Side-chain substitutions in a minibinder against an Acidobacteriota hydrolase-like protein

Our target is a KANL3/Tex30 alpha/beta hydrolase-like domain-containing protein from Acidobacteriota.

Its sequence, possibly one domain of the protein, is: MQSSSDTSPLRTIETLRGPAGRLEALLNAGQPDAPYAALVCHPHPLGGGTMHNKVVYHTAKAFQSLGLPVLRFNFRGTGLSEGEHDHGRGEQDDVRAALDWLQNEFSRPILFAGFSFGSFVGLRVCCGDARVRGLVGLGLPVHAEGRDYSYEFLRECPQPKLFISGTRDQYGPQEQVTAVIANAKPPAELVWIEDADHFFVGKLDQVRDAIAEWTNANFF

The binder has 65 residues and starts as: REERDLRAFGKVFAEFMKRTESPSDSSESDDEDLRDILREFFRMRGYNDEEIERAYREFLRHIFR

The site on the target includes a strand surface carrying Leu10, Leu26 and Arg72, a loop running from Gly47 to Asn53, and a helix bearing Lys54, Tyr57 and His58. The binder's second helix makes most of the contacts, joined by its first helix and the loop between them. All the structures and binding effects we discuss are model predictions, and none is an experimental finding. We compare each design with the best so far, which we call the working design.

We begin with arginine in place of Glu21 and glutamine in place of Glu40, a design that scores far below the start. The binder's Glu21, in the loop, only grazes target Val201. Its Glu40, on the second helix, rests against target Leu10, Leu26 and Tyr57 and forms a salt bridge with Arg72. Neutral glutamine cannot supply that charge, which may explain the loss, but the variant cannot be placed reliably and two residues change at once. We keep neither.

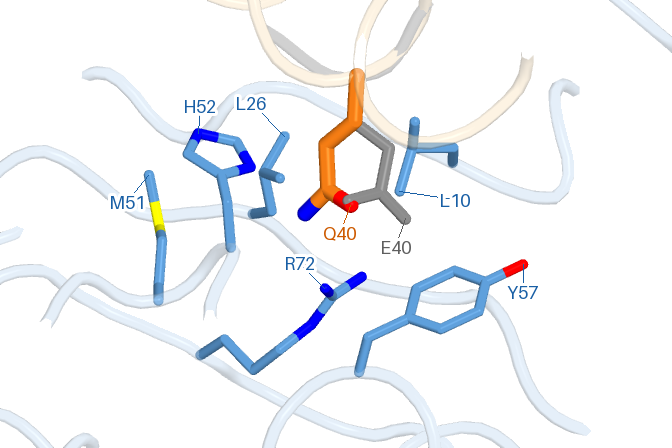
Glutamine (new, orange) in place of Glu40 (old, gray), overlaid on the earlier pose, with target residues including Leu26, Tyr57 and Arg72 in blue. Throughout, dashed lines are the polar contacts of just the one model drawn; a bond that most other predictions lack is treated as absent in the text.

Phenylalanine in place of Arg43 brings a large predicted gain. On the second helix, the arginine only brushes target Leu10 and Thr12, whereas the ring lies against Leu10, Arg11 and Leu26. A nonpolar side chain probably suits those leucines better than a charged one. Elsewhere, binder Thr20 gains a hydrogen bond to target Lys54, while binder Arg45 loses its salt bridge to target Glu24. This becomes the working design.

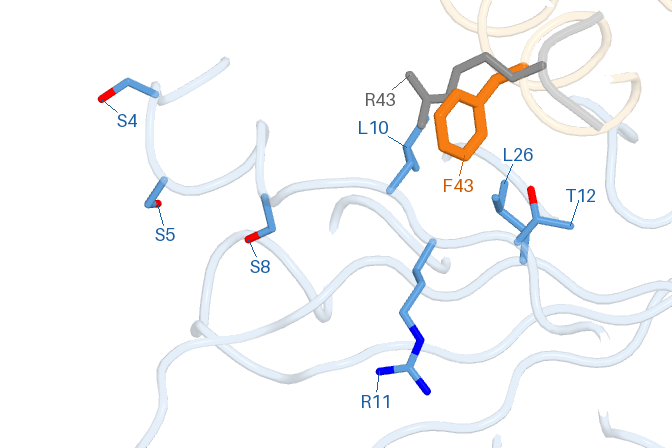
Phenylalanine in place of Arg43, with target Leu10, Arg11, Thr12 and Leu26.

With isoleucine in place of Thr20, the binder is predicted to bind much more weakly. This loop position loses its hydrogen bond to target Lys54, and isoleucine hardly reaches Lys54 or Val201. We seem to give up a polar contact for almost no packing, so threonine stays.

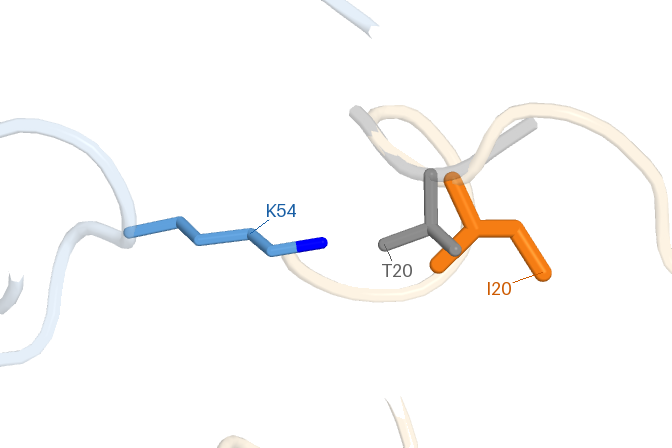
Isoleucine in place of Thr20, with target Lys54.

Tyrosine in place of Glu40 scores far below the working design. No dependable bound structure emerges, so we cannot say what the ring touches. Losing the charge that pairs with target Arg72 is a plausible cause, and the added bulk may contribute. We retain glutamate.

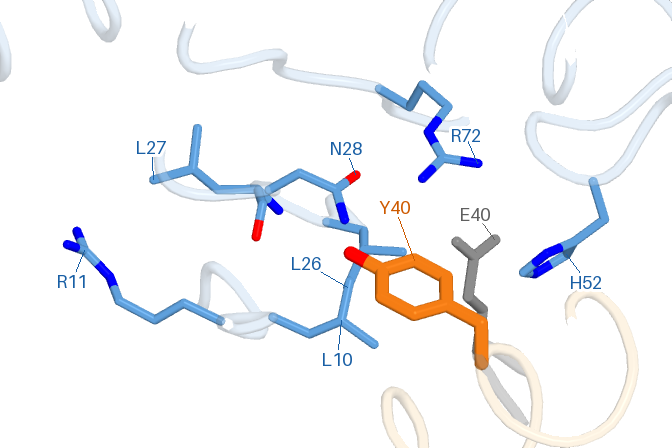
Tyrosine in place of Glu40, overlaid on the earlier pose, with target Leu10, Leu26, His52 and Arg72.

Glycine in place of Arg19 is predicted to improve binding. The arginine, in the binder's loop, leans on target Phe199, while glycine makes a backbone hydrogen bond to target Lys54. The binder's Lys18 now takes up the Phe199 contact and hydrogen-bonds to the backbone of target Gly47. Removing a positive charge near two lysines may help the loop settle. We carry glycine forward.

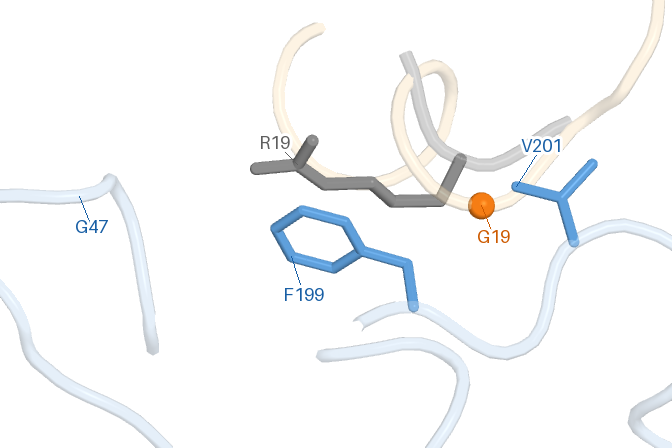
Glycine in place of Arg19, with target Gly47, Phe199 and Val201.

Putting tryptophan in place of Arg45 gives a large predicted loss. From the second helix, arginine lies against target Leu80, but tryptophan finds no lasting partner. The flexible chain may reach a surface that the rigid rings cannot, and we keep it.

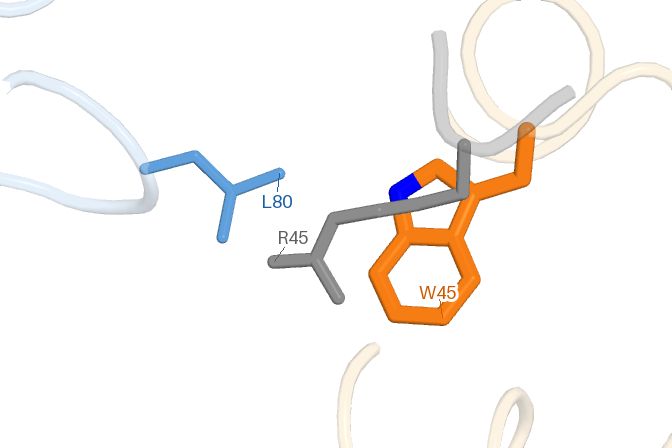
Tryptophan in place of Arg45, with target Leu80.

On the first helix, arginine in place of Glu15 is predicted to bind far worse. Glutamate sits against target Gly48 and Asn53 and hydrogen-bonds to the asparagine, while arginine keeps only Gly48. Binder Lys18 also lets go of target Gly47 and Phe199. The charge reversal appears to upset a small polar network, so Glu15 remains.

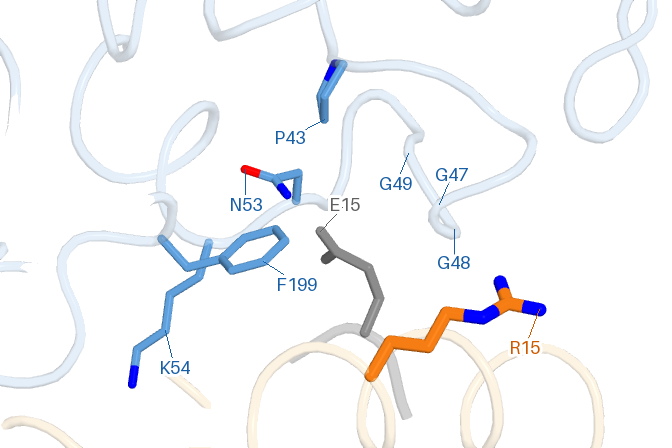
Arginine in place of Glu15, with target Gly47, Gly48, Asn53 and Phe199.

Next come methionine in place of Asp31 and isoleucine in place of His62, which together score above the working design. These positions, on the second and third helices, have no persistent target contact before or after. Binder Glu15 and Ile37 pick up contacts with target Gly49 and Lys54 respectively, while binder Gly19 and Asp33 lose theirs with Lys54. Those shifts do not clearly explain the gain, and we cannot credit either substitution alone. Both go forward.

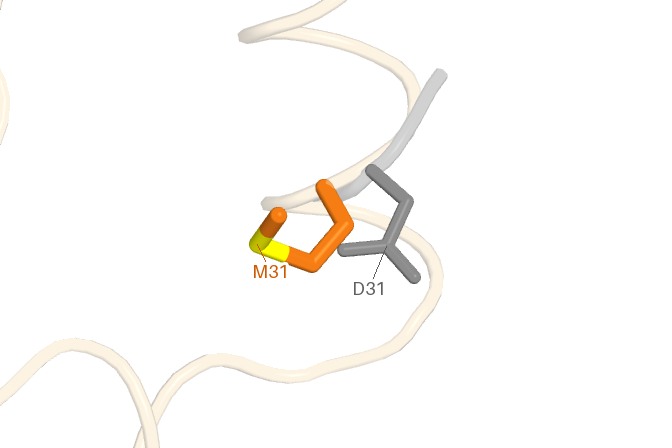
Methionine in place of Asp31, with no target residue near enough to draw.

Aspartate in place of Ser29, with isoleucine in place of Phe41, is predicted to impair binding greatly. Both lie on the second helix. Serine skims target Asp205, and aspartate makes no stable contact. Isoleucine still meets target His52, as phenylalanine does, but binder Val12 loses touch with that histidine. Either repulsion between the aspartates or the missing ring could be responsible. We drop both substitutions.

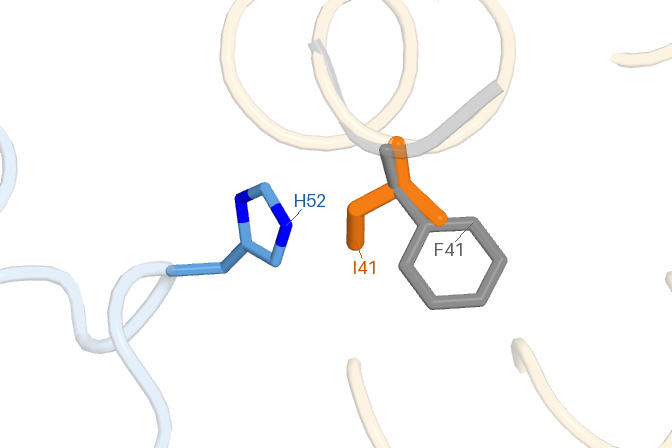
Isoleucine in place of Phe41, with target His52.

Threonine in place of Ser27 leaves predicted binding about the same. Neither residue engages the target from this loop position, and both are small and carry a hydroxyl, so there is probably little to choose between them. The working design stands.

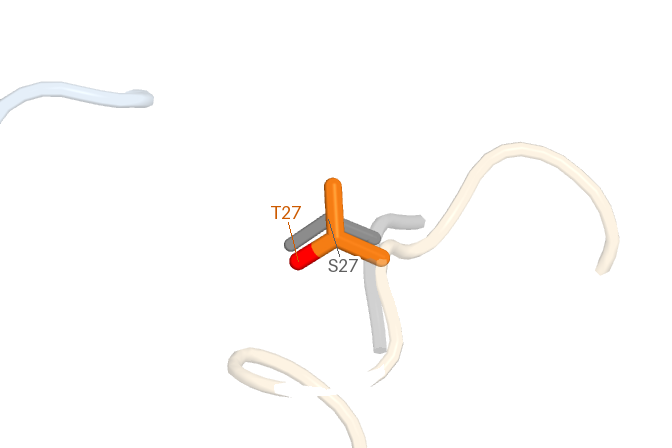
Threonine in place of Ser27, with no target residue in drawing range.

Asparagine in place of Glu40 produces a large predicted loss. The shorter, neutral side chain still touches target Leu26 but loses Tyr57 and the salt bridge to Arg72. Glutamine, tyrosine and asparagine all lack the negative charge, which suggests that it matters here. Glutamate stays.

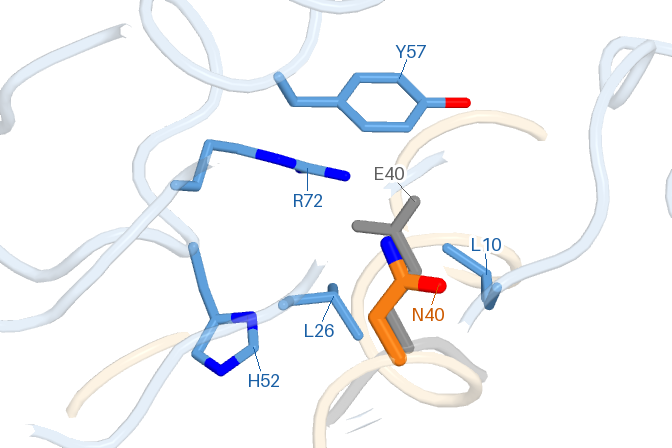
Asparagine in place of Glu40, with target Leu26, Tyr57 and Arg72.

Tyrosine in place of Gly19 scores about level with the working design. Glycine by now has only glancing contact with target Asp197 and Val201. Tyrosine hydrogen-bonds to target Asn53, makes a backbone hydrogen bond to Lys54, and nestles against Lys54, Val55, Phe115 and Phe199. Binder Ile37, however, loses target His52 and Lys54, perhaps offsetting these additions. Since a large ring does as well as glycine, small size is unlikely to explain the earlier gain over arginine. We keep glycine.

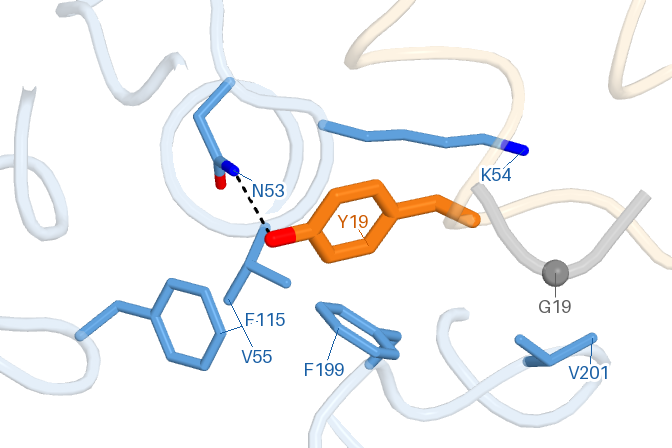
Tyrosine in place of Gly19, with the old binder overlaid on the new pose beside target Asn53, Lys54, Val55, Phe115 and Phe199.

A design with glutamine in place of Ile37 and tryptophan in place of Phe43 is predicted to bind far more weakly. In the working design, the isoleucine fits against target His52, Lys54 and Tyr57, and the phenylalanine covers Leu10, Arg11 and Leu26. The variant's placement is too uncertain for us to read its contacts. Either the polar amide or the larger ring might disturb the second helix's packing, and we take neither.

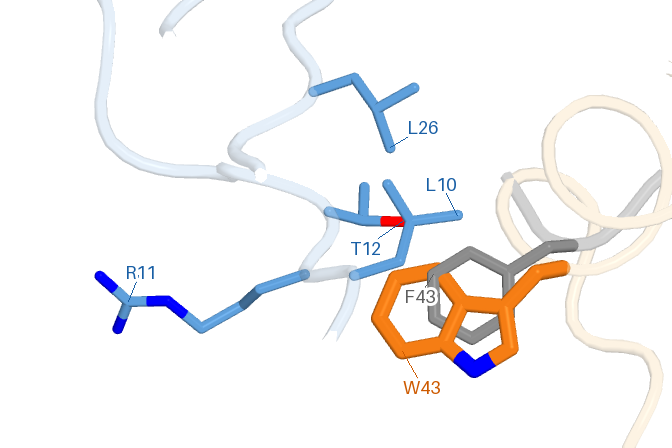
Tryptophan in place of Phe43, with target Leu10, Arg11, Thr12 and Leu26.

Serine in place of Phe41 scores far below the working design. Both residues touch target His52, but a small polar side chain presumably covers it less well, and binder Asp33 also loses its packing against target His58. Together with the design carrying isoleucine here, this suggests a preference for an aromatic ring. Phenylalanine remains.

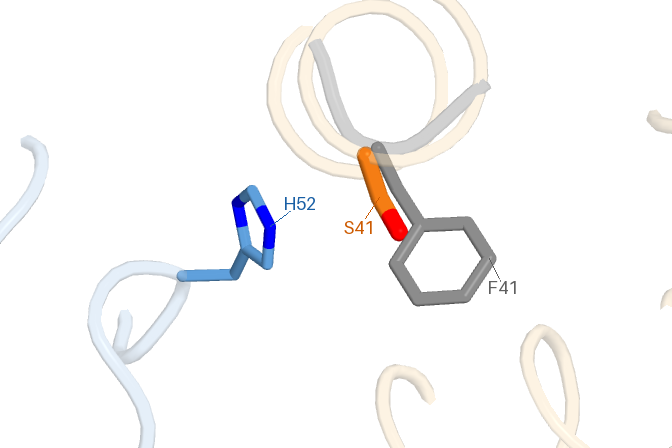
Serine in place of Phe41, with target His52.

With leucine in place of Ser26, the binder is predicted to bind more tightly. Neither side chain holds a contact with the target from this loop position, so the contacts do not explain the gain. We adopt the leucine.

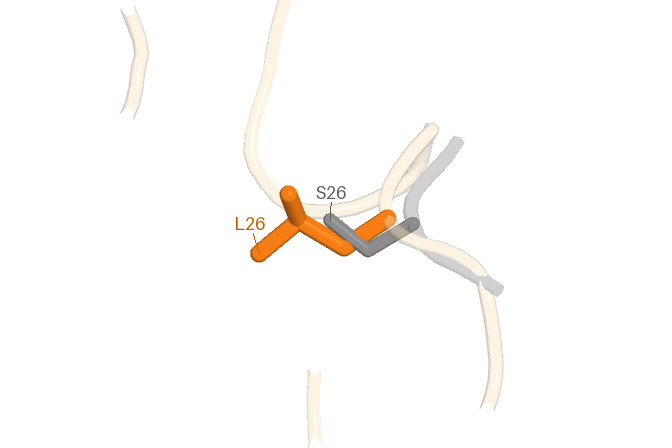
Leucine in place of the binder's Ser26, with no target residue close enough to show.

That design is the best overall, and it is predicted to bind far better than the start. It differs by the binder's Gly19, Leu26, Met31, Phe43 and Ile62, and its interface is modelled with confidence.

Its sequence is: REERDLRAFGKVFAEFMKGTESPSDLSESDMEDLRDILREFFFMRGYNDEEIERAYREFLRIIFR

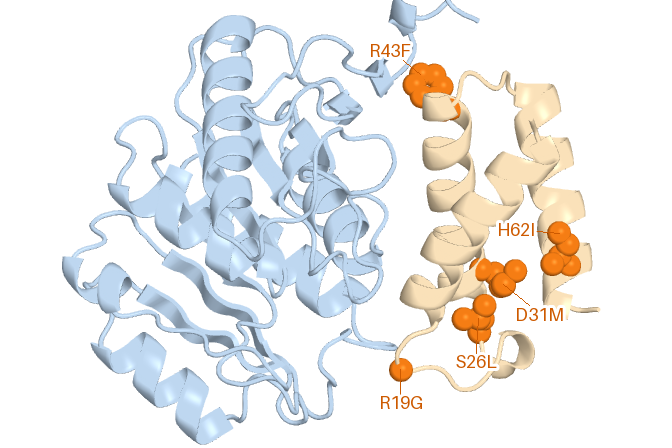
The whole final complex, with the target pale blue, the binder pale orange and the side chains that differ from the start as orange spheres.

So what does this target want? On the binder's second helix, the predictions favor glutamate at 40 to pair with target Arg72, phenylalanine at 41 against His52, phenylalanine at 43 over Leu10 and Leu26, and arginine at 45 beside Leu80. The binder's Asp33, Asp36, Ile37 and Met44 complete that face, though none is tested alone. In the first helix and loop, the predictions favor glutamate at 15 for target Asn53, threonine over isoleucine at 20, and an uncharged residue over arginine at 19. Away from the interface, they favor leucine at 26 and the pair Met31 and Ile62, for reasons we cannot see. They argue against neutralizing position 40, reversing the charge at 15, removing the ring at 41 or putting tryptophan at 45, and against assuming that added contacts always bring a predicted gain.